# Shaping a minibinder for a Shewanella HNH nuclease domain-containing protein

The target is an HNH nuclease domain-containing protein from Shewanella: MGNFYHDLNALMSLEESERERLIQARIGQGKFRQDVIKVWGGEICAVTLTPIKEMLVASHIKAWRSCETTNERLDGANGVLLCAHIDRLFDQHLITFKRVGNEYRLKLSDKLDRALLKQLGIVEGDALATGKLKTDDISRFERYLEHHQNIFDQLNIEG

The starting binder has 64 residues: SEEENERIVEEYAKKIQKTIDESSEEIFAILEAGGTDEEVEAVRKSGAKTALALLRAMMEVMAQ

All structures and binding changes here are a computational model's predictions, not measurements.

## Along the binder's two helices

What do K14E and K45Y do together? The modelled interface stays about level, so the starting binder remains the working design. Binder position 14 makes no lasting target contact either way, and Tyr45, like the lysine before it, only grazes the target's Glu20 and Gln24.

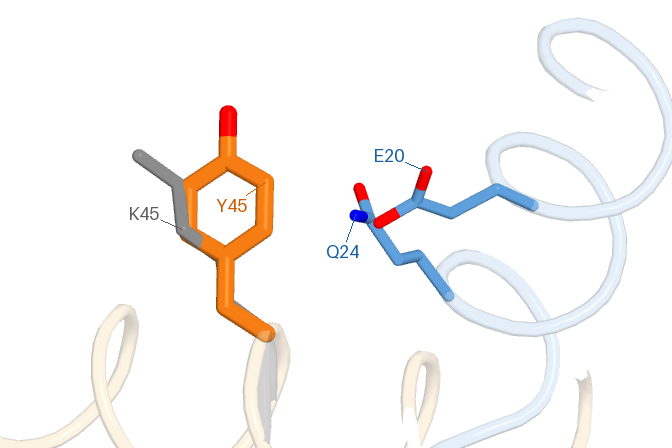
K45Y near target Glu20 and Gln24, with the old binder overlaid on the new pose (old side chain gray, new orange, target residues blue). Only one of the repeated predictions is pictured each time, with dashes for its possible hydrogen bonds; the text counts only contacts that most of the models share.

How about L31I with R44T? The modelled interface improves, and this becomes the working design. Binder Ile31 reaches the target's Lys31, which leucine did not steadily do. Thr44 gives up arginine's hydrogen bonds to the backbone of target Gln24 and Ile27 but still rests against both. Either change could be responsible.

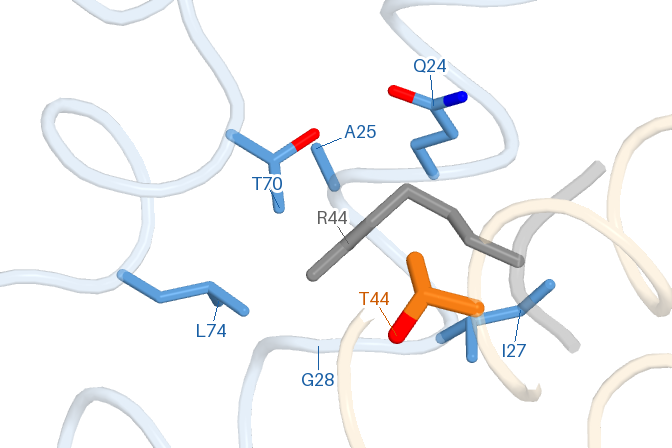
R44T with target Gln24, Ile27 and Gly28.

Does reversing a charge with E6K matter? The modelled interface is essentially unchanged, and the change is left behind. Both side chains merely brush the target's Tyr5, probably too lightly for charge to count.

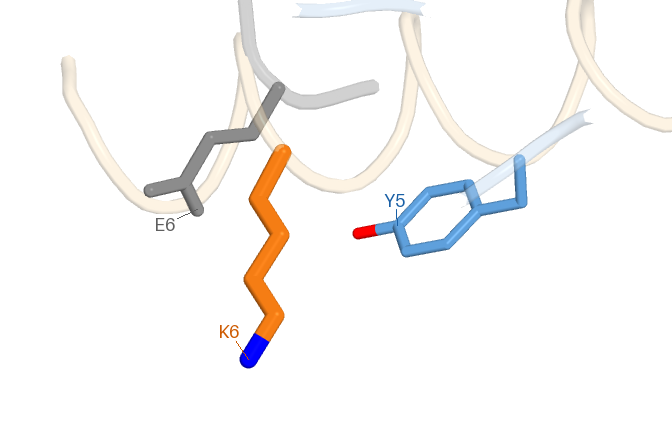
E6K beside target Tyr5.

## The target's stretch from Glu16 to Ile27

What happens with I20T and G47S? The modelled interface deteriorates, and neither change is kept. Binder Ile20 had nestled against target Phe4, Arg26 and Ile27, with Gly47 just skimming Ile27; now the binder cannot be placed reliably. Threonine may be too small and polar for that patch, or serine may crowd it.

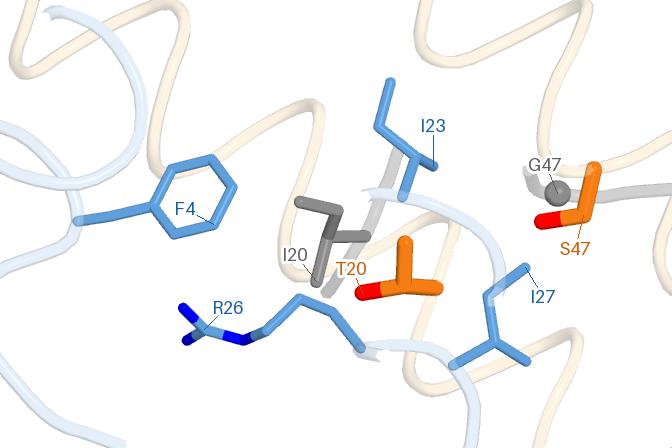
I20T and G47S with target Phe4, Ile23, Arg26 and Ile27.

And L52Y with R56H? Here too the modelled interface deteriorates, so the working design stands. Binder Leu52 had lain across target Glu16, Arg19, Glu20 and Ile23, while Arg56 formed a salt bridge with Glu16. The new binding arrangement is uncertain, but tyrosine is bulkier, and a shorter, mostly neutral histidine is unlikely to replace that bridge.

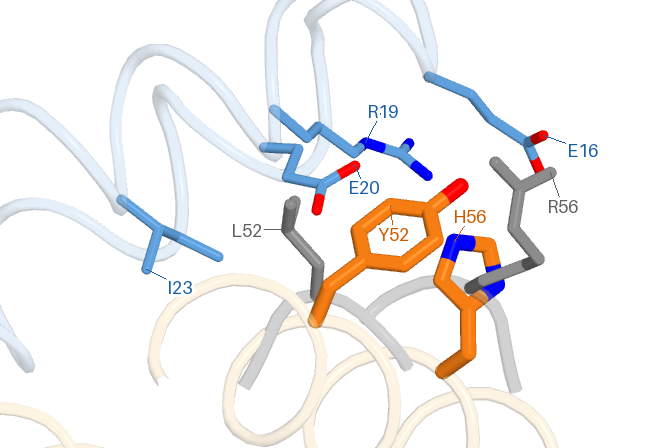
L52Y and R56H with target Glu16, Arg19, Glu20 and Ile23.

Where do V9M and T44I lead? The modelled interface improves greatly, and both are carried forward. Binder Met9 keeps valine's contact with target Tyr5 and extends to Leu8. Ile44 holds on to target Gln24 but loses Ile27. More nonpolar surface at both sites may help, though their contributions cannot be separated.

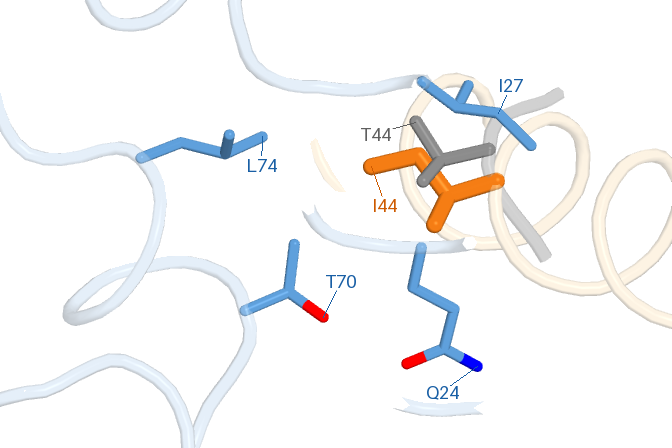
T44I with target Gln24, Ile27, Thr70 and Leu74.

## Around the target's Thr70, Asn71 and Met12

What comes of D37Q and E41Y? The modelled interface barely shifts, and the pair is set aside. Binder Asp37 had only grazed target Asn71, whereas Gln37 hydrogen-bonds to Lys31 and touches Leu74. Binder Tyr41 stays against target Thr70 but trades glutamate's hydrogen bond there for one to Arg73. The new contacts bring no net gain.

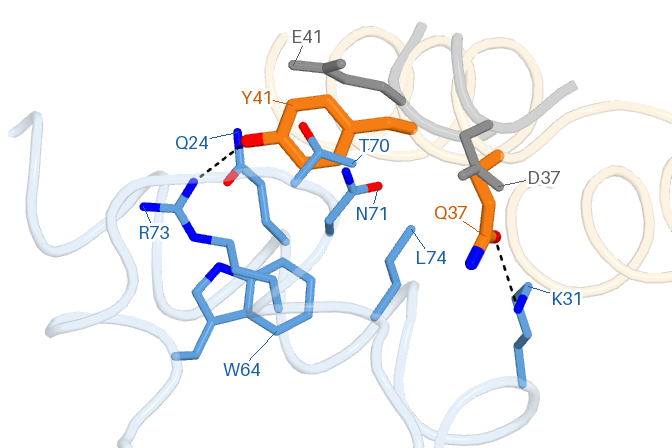
D37Q and E41Y with target Lys31, Thr70, Asn71, Arg73 and Leu74.

How do K14P and D37E fare? The modelled interface improves, making this the working design. One carbon longer than aspartate, binder Glu37 settles against target Thr70 and Asn71 and hydrogen-bonds to Asn71's side chain and backbone. That is a plausible explanation, but Pro14, despite having no steady target contact, could contribute by reshaping its helix.

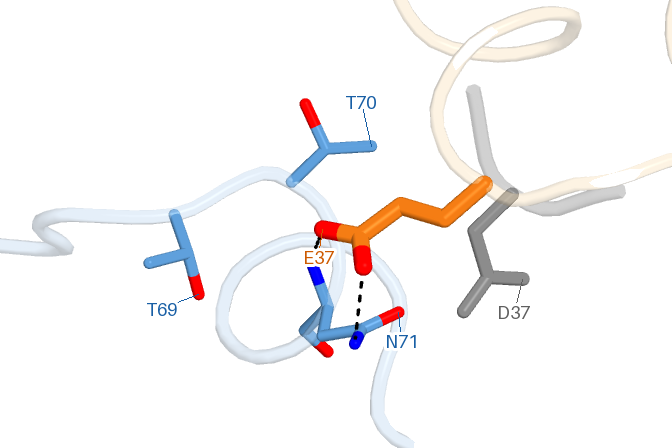
D37E with target Thr69, Thr70 and Asn71.

Does M59L make a difference? The modelled interface holds steady, and methionine stays. Binder Leu59 keeps the contact with target Met12 and loses the one with Arg19, which suggests the latter is dispensable.

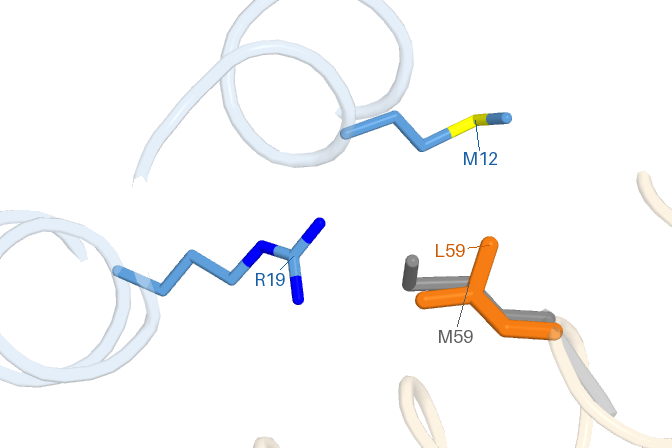
M59L with target Met12 and Arg19.

What about E10L with E37Q? The modelled interface deteriorates, and both are dropped. Binder Leu10 meets target Met1, where glutamate had brushed Tyr5. Gln37 retains a hydrogen bond to target Asn71 but loses the backbone bond and the close fit against Thr70 and Asn71. An amide may anchor less well here than glutamate's carboxylate, though Leu10 could share the blame.

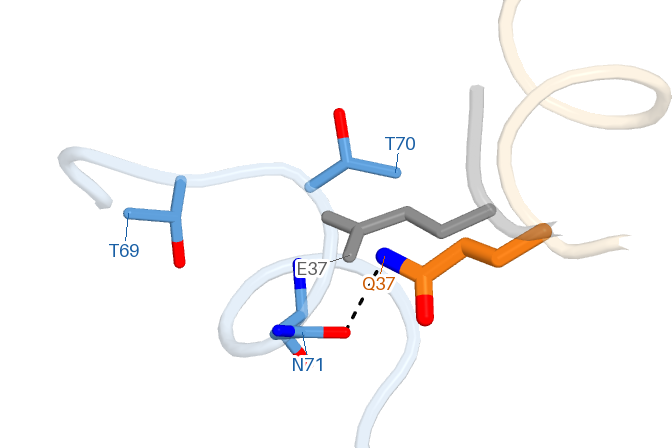
E37Q with target Thr69, Thr70 and Asn71.

## The two ends of the interface

What does A13M bring? The modelled interface is much the same, so alanine remains. Binder Met13 adds target Tyr5 and Leu8 to alanine's contact with Phe4, but the binder's Met9 loses Tyr5 and Met12, and its Gln17 loses Phe4. The larger side chain seems to take over from its neighbours.

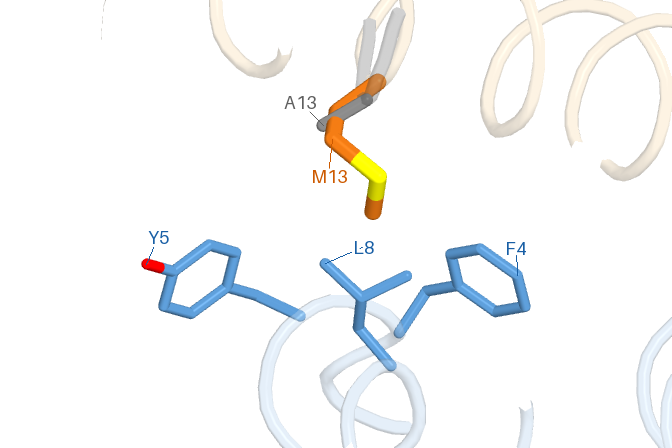
A13M with target Phe4, Tyr5 and Leu8.

Next, what does V40L do? The modelled interface improves, and leucine joins the working design. Its own contacts do not explain why: like valine, it only skims target Thr70 and Leu74. The effect may be indirect, since binder Ile44 now meets target Trp64 and binder Ser24 hydrogen-bonds to the backbone of target Ile27, although contacts with Met12 and Thr70 are lost elsewhere.

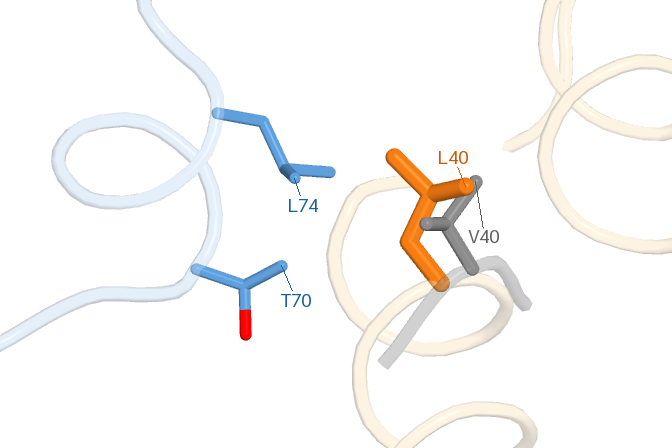
V40L with target Thr70 and Leu74.

How does the design respond to F28L and E37R? The modelled interface deteriorates sharply, and the pair is discarded. Binder Leu28 keeps target Gly30 but loses phenylalanine's contact with Lys31. Arg37, long and positively charged, makes none of glutamate's hydrogen bonds to target Thr70 and Asn71. Either loss could matter.

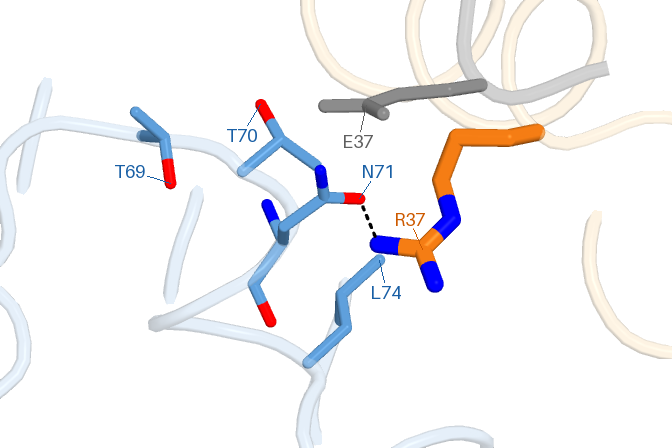
E37R with target Thr69, Thr70, Asn71 and Leu74.

What follows from M9E and A48S? A steep deterioration of the modelled interface rules out carrying them forward. Binder Met9 had sat against target Tyr5 and Leu8, and Ala48 against Ile23 and Gln24. No dependable bound arrangement emerges, perhaps because both changes put polar groups against greasy surfaces.

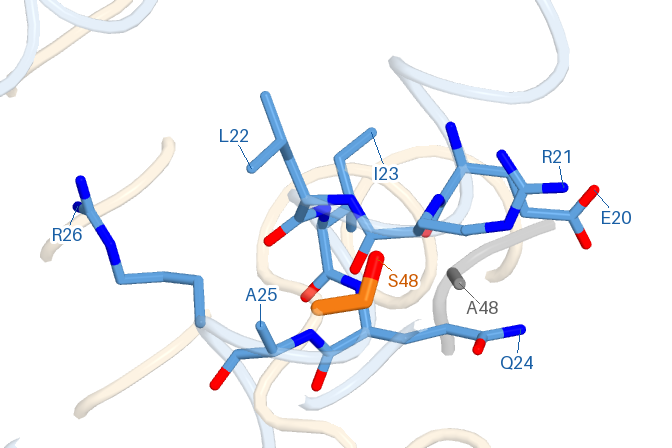
A48S near target Ile23 and Gln24, with the variant overlaid on the earlier design's pose.

Do Q17E and M62E alter things? The modelled interface hardly moves, and the working design stays as it is. Binder Glu17 touches target Phe4 as glutamine did, while Glu62 has only a glancing contact with Met12, where methionine sat snugly. Together, these positions appear to tolerate charge.

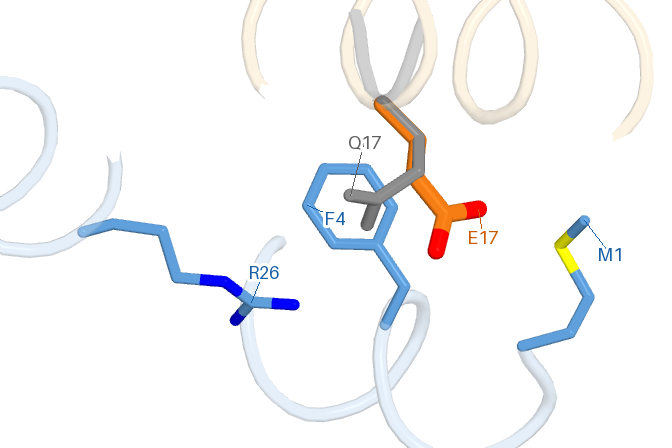
Q17E with target Met1, Phe4 and Arg26.

What is the effect of F28W? The modelled interface deteriorates severely, and phenylalanine is retained. Binder Trp28 keeps target Gly30 and Lys31 and adds Gln34, so the contacts alone do not account for the decline. The larger ring may fit poorly so close to the target's backbone.

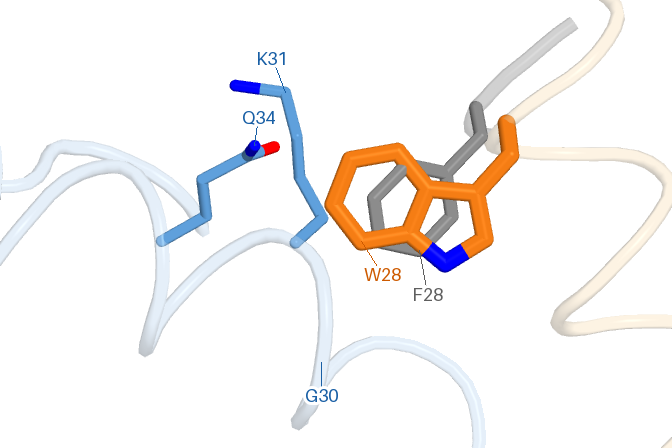
F28W with target Gly30, Lys31 and Gln34.

## What this target wants from a binder

The best design combines V9M, K14P, L31I, D37E, V40L and R44I (reached through threonine). Its modelled interface is confidently predicted and greatly improved over the start: SEEENERIMEEYAPKIQKTIDESSEEIFAIIEAGGTEEELEAVIKSGAKTALALLRAMMEVMAQ

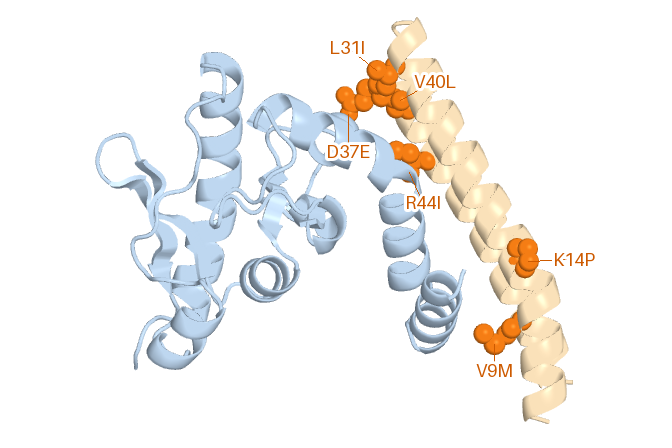
The final complex, with the target pale blue, the binder pale orange and side chains that differ from the start as orange spheres.

The predictions favor nonpolar side chains along the target's helices. Binder Met9 covers target Tyr5 and Leu8, and Ile20 meets Phe4, Ile23, Arg26 and Ile27. Binder Ala48 and Leu52 lie against target Ile23, and Ile44 against Gln24 and Trp64. Phenylalanine suits binder position 28, over target Gly30 and Lys31, with Ile31 nearby, and leucine is preferred to valine at 40.

Among polar contacts, they favor binder Glu37 hydrogen-bonding to target Thr70 and Asn71, and keeping binder Arg56's salt bridge to target Glu16. Binder positions 6, 13, 17, 45, 59 and 62 appear more forgiving.

The clearest thing to avoid is tryptophan at binder position 28. Polar replacements at 9, 20 and 48, tyrosine at 52 with histidine at 56, and swapping Glu37 for glutamine or arginine also look unfavorable, though that evidence comes from paired changes.